# Fitting an antibody to an acidic, loop-rich surface

Exposed carboxylates are well solvated, so a binder that covers them must make up for the water it displaces. This site posed that problem repeatedly, with aspartates and glutamates scattered among small nonpolar patches. The target was a Roseivivax sequence annotated as a nickel uptake substrate-specific transmembrane region.

Target sequence: MIGRRACGFLAIALCSAQSVAAHHFNVYAWTDCQVIEVRATSESGKLAATGDIRLRDDGGNIVGSYDLAPGEATEVPLDGVDLSGGLRVEVQSGPHEDYWQLTQEDIARACAS

Starting antibody Fv: VH: QVQLVQSGAEVKKPGSSVKVSCKASGGNIRNFNISWVRQAPGQGLEWMGWILPSLGLANYAQKFQGRVIITADESSNTAYMELNSLKSEDTAVYYCAKIQSYYDNSKGYYGYGGLGIWGQGTMVTVSS VL: DIVLTQTPLSLPVSLGDQASISCRSSQSLVHSNGNSRLHWYLQKPGQSPKLLIYKVSNRLSGVPDRFSGSGSGTDFTLKISRVEAEDLGVYFCSQIYLRGKVTFGAGTKLELK

Modelled complex:
């Protein structure tokens, strides 16, 4: 509905210049039920050379910590990880940070026949 | 260090059922991917299915769909494979096995390594 | 479903011989990160299968360097440079694919002439 037009317009117009940089470091992750593949890309589209991966459960507990594989997608094991609440895949590379949320449904769908 | 210890050998009649246990130590079975694999005498390895207890999810090979039930009991840290309507061709050694990760020194991170931990096997003989 | 075809099914050798075992996949095993998730197992008489090499060429700790794995895509090879008595047994190639389903080759029996 257009009822927010005036309110949202102010915020929008226009902070747009300052918010442009928000997508220069992107994390995405997926699973094939064997591993979680983690990709962290810079604005050039190249995979990050260094970084830290944290897996976080739905209670906020860190359940895995890994180094980002230099220049390739990192294969993170599902071995020994409680999957019932999904996993938040967090990556930090220098000043950059982003995350990807794998829901329990995402993981279950990848693992189901 | 994870270990899987299976129940003892069984002799069964055709048409009956068998339930093989696989007790884990050195980790919590809730967090494991446990596969069941069988091997008939003189034959190769045949995957039957797996369980991911933390998802409440099991997956079965098409050949065994409808006859096999794979479960886990978190309180006893034990997985089970039940095979129903037994036939003489079900005579085999039944293994449980766990997917395992291995540290790759050349790459400096953990790599996925397949079925790295195996139980000792359970012979099930089906004969009239 | 993926089918793995091993050749030969029986490989008679003398101790000290080089041995070569082939595994061909019905579909490419290359993942988006360039890795092929093809594994090799050895089953010695009266024992459980034992993982030997994971992801084509990675030897597990304790596996002698006379074992080497190679290949990519659909064609994979396990080589033993100098067969020893402890190497006798049945070798299986294997992979885990969509939704964690497992495929084994039929096996190659390495045995004395």
């Amino acid at each position: 509905m257009i009822g927010r037009r005036a309110c949202g317009f102010l915020a929008i117009a226009l902070c747009s210049a300052q918010s442009v940089a928000a997508h220069h470091f992107n994390v995405y992750a997926w699973t094939d039920c064997q591993v979680i593949e983690v990709r962290a890309t810079s604005e050039s589209g190249k995979l990050a050379a260094t970084g830290d991966i944290r897996l976080r459960d739905d209670g906020g507990n860190i359940v895995g910590s890994y180094d980002l594989a230099p220049g390739e997608a990192t294969e993170v094991p599902l071995d020994g990880v409680d999957l019932s609440g999904g996993l938040r895949v967090e990556v930090q590379s220098g000043p950059h940070e982003d995350y990807w949320q794998l829901t329990q449904e995402d993981i279950a769908r990848a693992c189901a026949s | 260090q994870v270990q899987l210890v299976q129940s003892g050998a069984e002799v069964k009649k055709p048409g009956s059922s068998v339930k093989v246990s696989c007790k884990a130590s050195g980790g919590n079975i809730r967090n494991f991917n446990i596969s069941w694999v069988r091997q008939a005498p003189g034959q190769g390895l045949e995957w039957m299915g797996w369980i991911l207890p933390s998802l409440g999810l099991a997956n079965y090979a098409q050949k065994f769909q409808g006859r096999v039930i794979i479960t886990a009991d978190e309180s006893s840290n034990t997985a089970y494979m039940e095979l129903n309507s037994l036939k003489s061709e079900d005579t085999a050694v039944y293994y449980c096995a766990k997917i395992q990760s291995y540290y790759d020194n050349s790459k400096g991170y953990y790599g996925y390594g397949g079925l790295g931990i195996w139980g000792q096997g359970t012979m099930v003989t089906v004969s009239s | 479903d993926i089918v793995l075809t091993q050749t030969p099914l029986s490989l008679p050798v003398s101790l000290g011989d080089q041995a070569s075992i082939s595994c061909r996949s019905s579909q490419s095993l290359v993942h988006s990160n360039g890795n092929s998730r093809l594994h090799w197992y050895l089953q010695k008489p009266g024992q459980s299968p034992k993982l030997l090499i994971y992801k084509v060429s990675n030897r597990l700790s304790g596996v002698p360097d006379r074992f080497s794995g190679s290949g990519s895509g659909t064609d994979f090879t396990l080589k033993i440079s100098r067969v020893e008595a402890e190497d006798l047994g049945v070798y299986f190639c294997s992979q885990i694919y969509l939704r964690g389903k497992v495929t084994f080759g039929a096996g190659t029996k390495l045995e004395l002439k």

Every structure and binding outcome here came from computation, and none from measurement. Numbering runs sequentially along each chain, not by an antibody scheme. Binder residues are labelled heavy-chain or light-chain, and unlabelled residues belong to the target. The parent means the best design so far.

## Heavy-chain CDR-H2 and CDR-H3

Design 1, with heavy-chain S54L and Y109I, was predicted to underperform the parent by a wide margin. Heavy-chain Ser54 had rested against Asp82 and hydrogen-bonded to the Leu83 backbone. Heavy-chain Tyr109 had touched Ala69 and Thr74 and hydrogen-bonded to Glu72. Both replacements removed a hydroxyl, but the variant could not be placed reliably, leaving its contacts unknown.

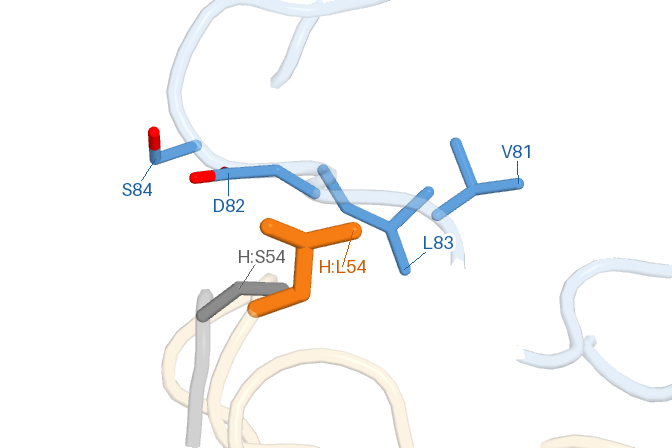
Heavy-chain S54L is overlaid on the parent's pose near target Asp82 and Leu83, with the old side chain gray, the new one orange and target residues blue. In every panel, a dashed line is a polar contact in that particular model; some don't hold up in repeat predictions, and the text doesn't count them.

Heavy-chain S54I and Y109F yielded design 2, modelled to grip far less firmly than the parent. Again no dependable pose emerged, even though phenylalanine preserved the aromatic ring. One or both hydroxyls may have mattered, or heavy-chain position 54 may have lacked room for a larger residue.

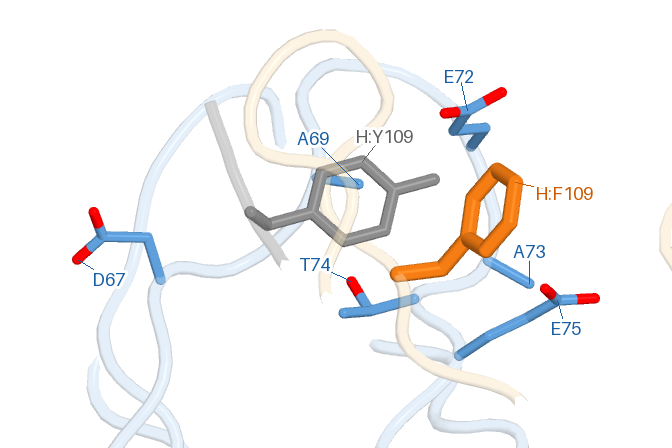
Heavy-chain Y109F is overlaid on the parent's pose near target Ala69, Glu72 and Thr74.

## Where CDR-H3 meets the light chain

Heavy-chain Y110F and light-chain Y97F, in design 3, appeared roughly binding-neutral in the predictions and were not kept. The heavy-chain ring traded contact with Tyr66 for Pro77, while the light-chain ring only grazed Gln34 before and after. Neither hydroxyl seemed essential.

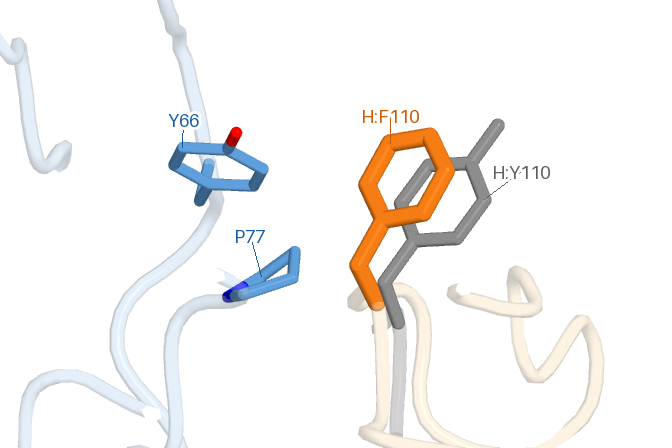
Heavy-chain Y110F is shown with target Tyr66 and Pro77.

With heavy-chain Y112L and light-chain H31R, the predicted interaction was reinforced, and design 4 became the parent. Light-chain His31 had only brushed Asp32 and Glu37, whereas the longer, positively charged arginine lay against Asp32 and formed a salt bridge. Heavy-chain Leu112 kept the tyrosine's contact with Gln34 but not Val35. Light-chain Asn33 also gained packing against Glu75, and light-chain Arg99 a backbone hydrogen bond with Asp32. The new charge pair was a plausible cause, though neither replacement was tested alone.

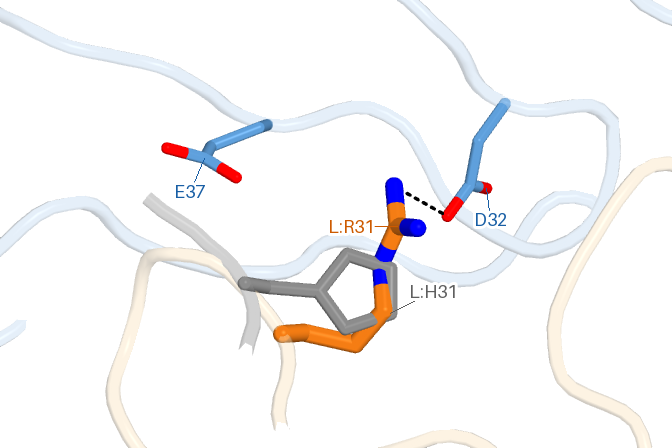
Light-chain H31R is shown with target Asp32 and Glu37.

## Light-chain CDR-L3

With light-chain L98G and R99K installed, design 5 was expected to be about equivalent to the parent, which was retained. Light-chain position 98 made no stable contact either way. Light-chain Arg99 had bonded to the backbones of Asp32 and Ala112 and touched Ser113. Lysine bonded to the Ala110 backbone instead, suggesting that another flexible cation could serve.

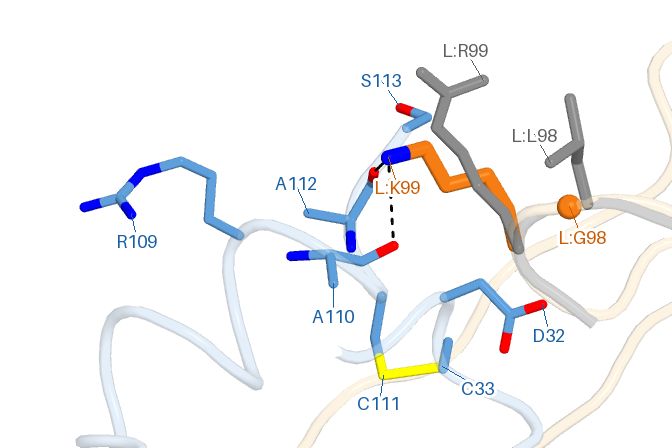
Light-chain R99K and L98G are shown near target Asp32, Ala110, Ala112 and Ser113.

The computed affinity of design 6, carrying heavy-chain I99L and light-chain I96D, sank below the parent's. Heavy-chain position 99 remained marginal to the interface, while light-chain Asp96 exchanged isoleucine's packing against Gln34 for hydrogen bonds. Despite gains elsewhere, Asp32 lost its salt bridge with light-chain Arg37 and its backbone bond with light-chain Arg99. An added carboxylate may have disrupted charge pairing at this acidic loop.

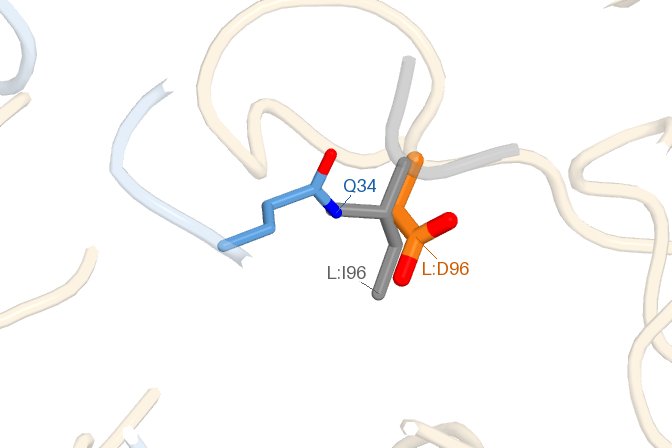
Light-chain I96D is shown with target Gln34.

## The target's loop from Asp32 to Gln34

Design 7, with heavy-chain N33R and G111L, was predicted to outperform the parent and took its place. Heavy-chain Asn33 had lacked a steady partner. Arginine lay against Cys33 and hydrogen-bonded to that residue's backbone, while its own backbone bonded to Asp79. Light-chain Arg99 gained contacts with Cys33 and Ala110, and light-chain Asn33 lost its packing against Glu75. Arginine's reach offered a likely explanation. Heavy-chain position 111 made no lasting contact before or after, but leucine could have helped by restricting the loop's flexibility.

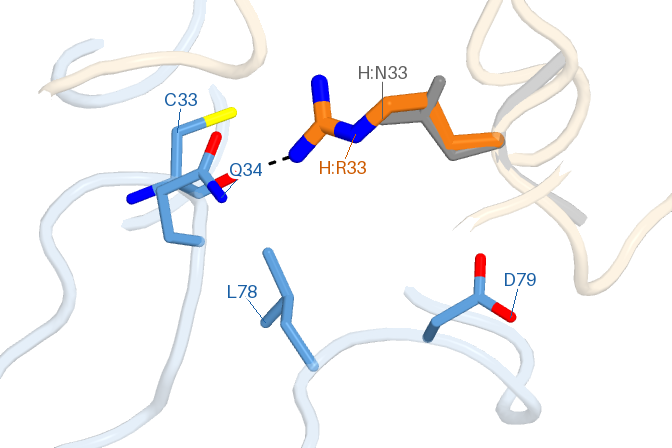
Heavy-chain N33R is shown with target Cys33, Gln34 and Asp79.

Heavy-chain Y102L and light-chain L98G yielded design 8, modelled to grip less firmly than the new parent. Neither residue at heavy-chain position 102 engaged the target steadily. Light-chain Leu98, however, rested on Asp32 in this parent, and glycine only skimmed Asp32 and Gln34. Light-chain Arg99 and Gly100 lost backbone bonds to that loop, although light-chain Arg31 gained salt bridges with Glu37 and Glu75. The leucine's newly acquired contact may explain the contrast with design 5.

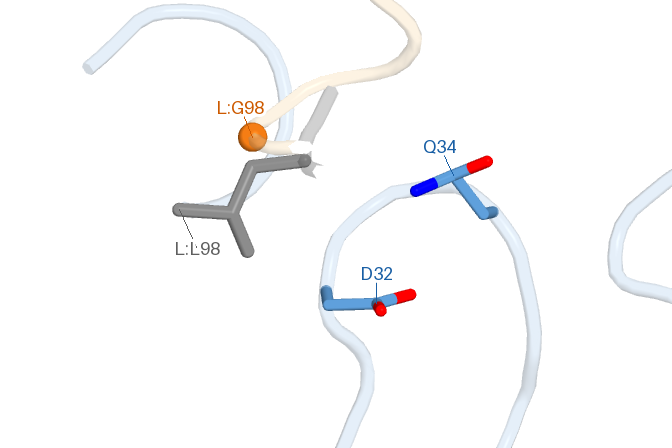
Light-chain L98G is shown with target Asp32 and Gln34.

Light-chain R99K and K101I, in design 9, left predicted binding about level and were not carried forward. Light-chain Lys99 preserved the Asp32 backbone bond and Cys33 packing, and bonded to Ala112 in place of Ala110 and Ser113. Light-chain position 101 gave up only a glancing contact with Ser113. Lysine again seemed an adequate substitute for arginine.

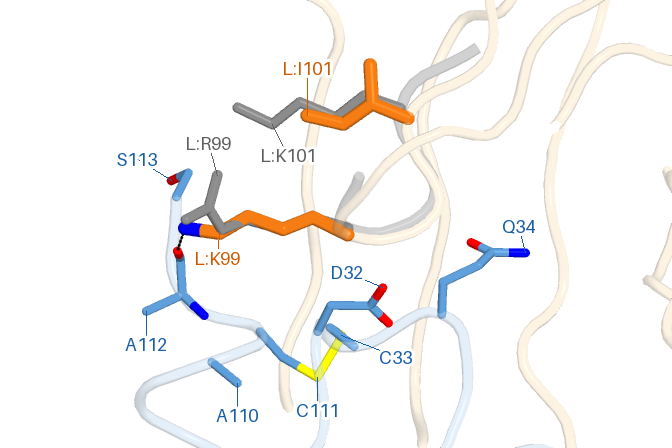
Light-chain R99K and K101I are shown near target Asp32, Cys33, Ala112 and Ser113.

Light-chain I96D and L98G together undermined the modelled interaction in design 10. Packing against Gln34 and Asp32, respectively, dwindled to faint contact. The salt bridge from light-chain Arg37 to Asp32 disappeared, as in design 6, again suggesting a misplaced negative charge. Heavy-chain Tyr109 also lost its bond to Glu72, and light-chain Arg99 its contact with Cys33.

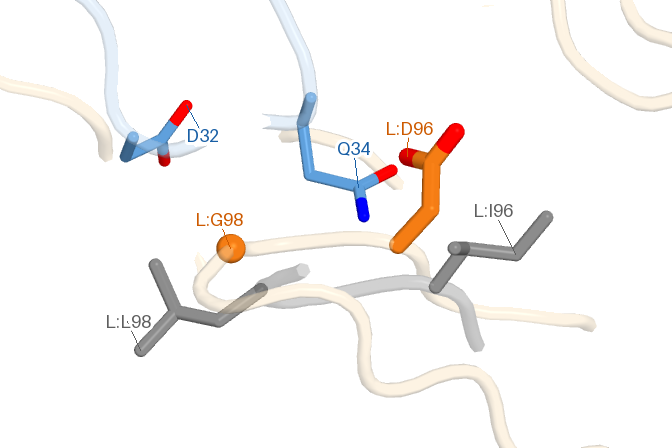
Light-chain I96D and L98G are shown with target Asp32 and Gln34.

With light-chain Y97L and L98G installed, design 11 was expected to be inferior to the parent. Light-chain Leu97 made a backbone hydrogen bond to Gln34, which tyrosine had hardly touched, and light-chain Ile96 gained one too. However, glycine again surrendered the packing against Asp32, light-chain Arg99 lost Cys33 and Ala110, and light-chain Gly100 lost its bond to Gln34. All three designs carrying light-chain L98G on this parent had fared worse, implicating the glycine without isolating it.

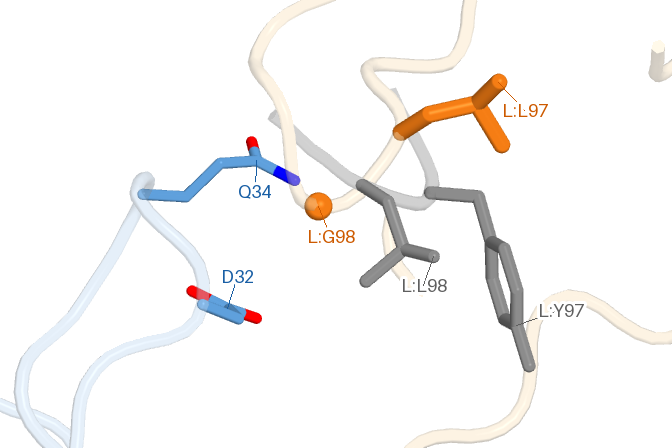
Light-chain L98G and Y97L are shown with target Asp32 and Gln34.

## CDR-H1 and CDR-L1

The predicted affinity of design 12, carrying heavy-chain N31S and light-chain R31T, fell below the parent's. Heavy-chain Ser31 kept asparagine's backbone bonds and packing with Gly80 and Val81 but lost its contacts with Asp82. Light-chain Thr31 hydrogen-bonded to Glu75 instead of forming a salt bridge with Asp32. Each shorter side chain thus let go of an aspartate, and either loss could have mattered.

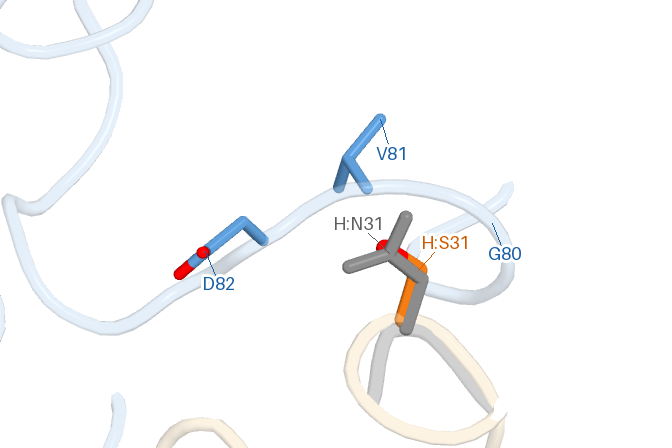
Heavy-chain N31S is shown with target Gly80, Val81 and Asp82.

Design 13, with light-chain R31D and I96T, underperformed the parent in the predictions. Light-chain Asp31 forfeited the Asp32 salt bridge and brought a negative charge close to Glu75, where repulsion was likely. Light-chain Thr96 made a backbone bond to Gln34 in place of packing. Backbone bonds from heavy-chain Arg33 to Asp79 and light-chain Gly100 to Gln34 were also lost.

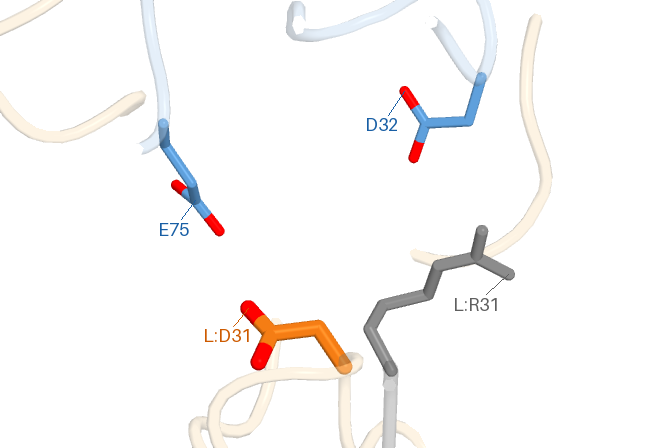
Light-chain R31D is shown with target Asp32 and Glu75.

Heavy-chain R33K and K107F yielded design 14, computed to grip far less firmly than the parent. Heavy-chain Lys33 retained the hydrogen bonds to Cys33 and Asp79 but not the packing against Cys33, perhaps because it lacked arginine's flat guanidinium group. Heavy-chain position 107 shifted from grazing Pro70 to grazing Asp67 and shed a positive charge. Elsewhere, heavy-chain Leu55 gained contact with Ile107, while heavy-chain Leu52 lost Cys111, heavy-chain Tyr109 its Glu72 bond, and light-chain Arg99 its Cys33 packing. These changes did not fully explain so large a drop.

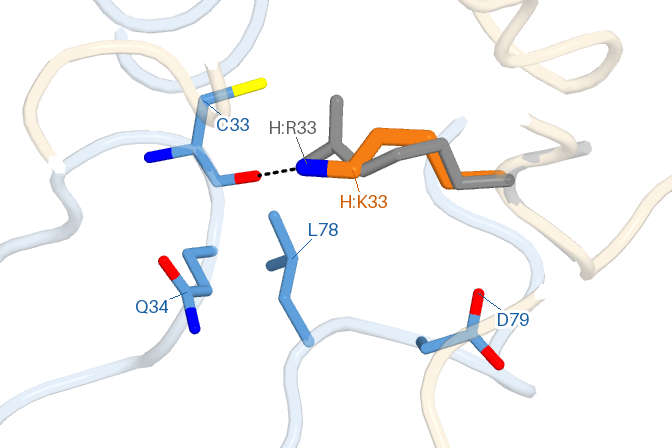
Heavy-chain R33K is shown with target Cys33, Gln34 and Asp79.

## The whole interface

Design 7 was the best overall, predicted to bind far better than the starting antibody. It carried heavy-chain N33R, G111L and Y112L, together with light-chain H31R.

Final sequence: VH: QVQLVQSGAEVKKPGSSVKVSCKASGGNIRNFRISWVRQAPGQGLEWMGWILPSLGLANYAQKFQGRVIITADESSNTAYMELNSLKSEDTAVYYCAKIQSYYDNSKGYYLLGGLGIWGQGTMVTVSS VL: DIVLTQTPLSLPVSLGDQASISCRSSQSLVRSNGNSRLHWYLQKPGQSPKLLIYKVSNRLSGVPDRFSGSGSGTDFTLKISRVEAEDLGVYFCSQIYLRGKVTFGAGTKLELK

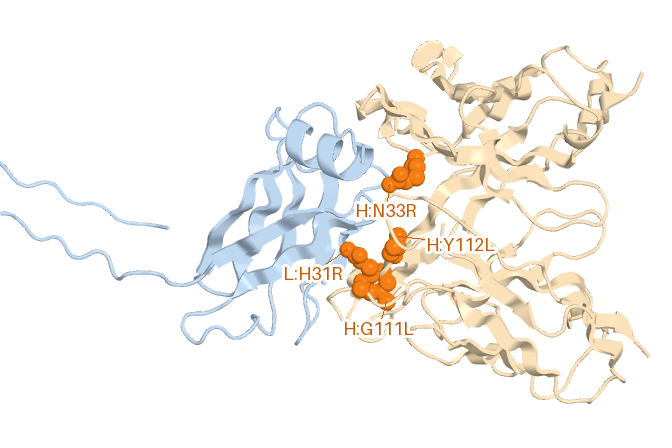
The final complex is shown with the target pale blue, the binder pale orange and side chains that differ from the start as orange spheres.

The predictions favored cations opposite the target's carboxylates: light-chain Arg31 at Asp32, light-chain Arg37 at Asp32 and Glu75, heavy-chain Arg30 at Asp82, and heavy-chain Lys98 at Asp79. Of these, only light-chain position 31 was varied. They also favored designs with heavy-chain Arg33 against Cys33 and hydrogen-bonding residues at heavy-chain Asn31, Ser54 and Tyr109. Light-chain position 99 accepted arginine or lysine.

Nonpolar side chains completed the modelled fit. Light-chain Ile96 and Leu98 and heavy-chain Leu112 covered the stretch from Asp32 to Val35, and an aromatic ring at heavy-chain position 110 met Pro77. The unvaried heavy-chain Trp50, Leu52 and Leu57 gathered around Cys111.

The predictions disfavored designs with aspartate at light-chain position 31 or 96, glycine in place of an engaged light-chain Leu98, paired hydroxyl losses at heavy-chain positions 54 and 109, or heavy-chain R33K combined with K107F.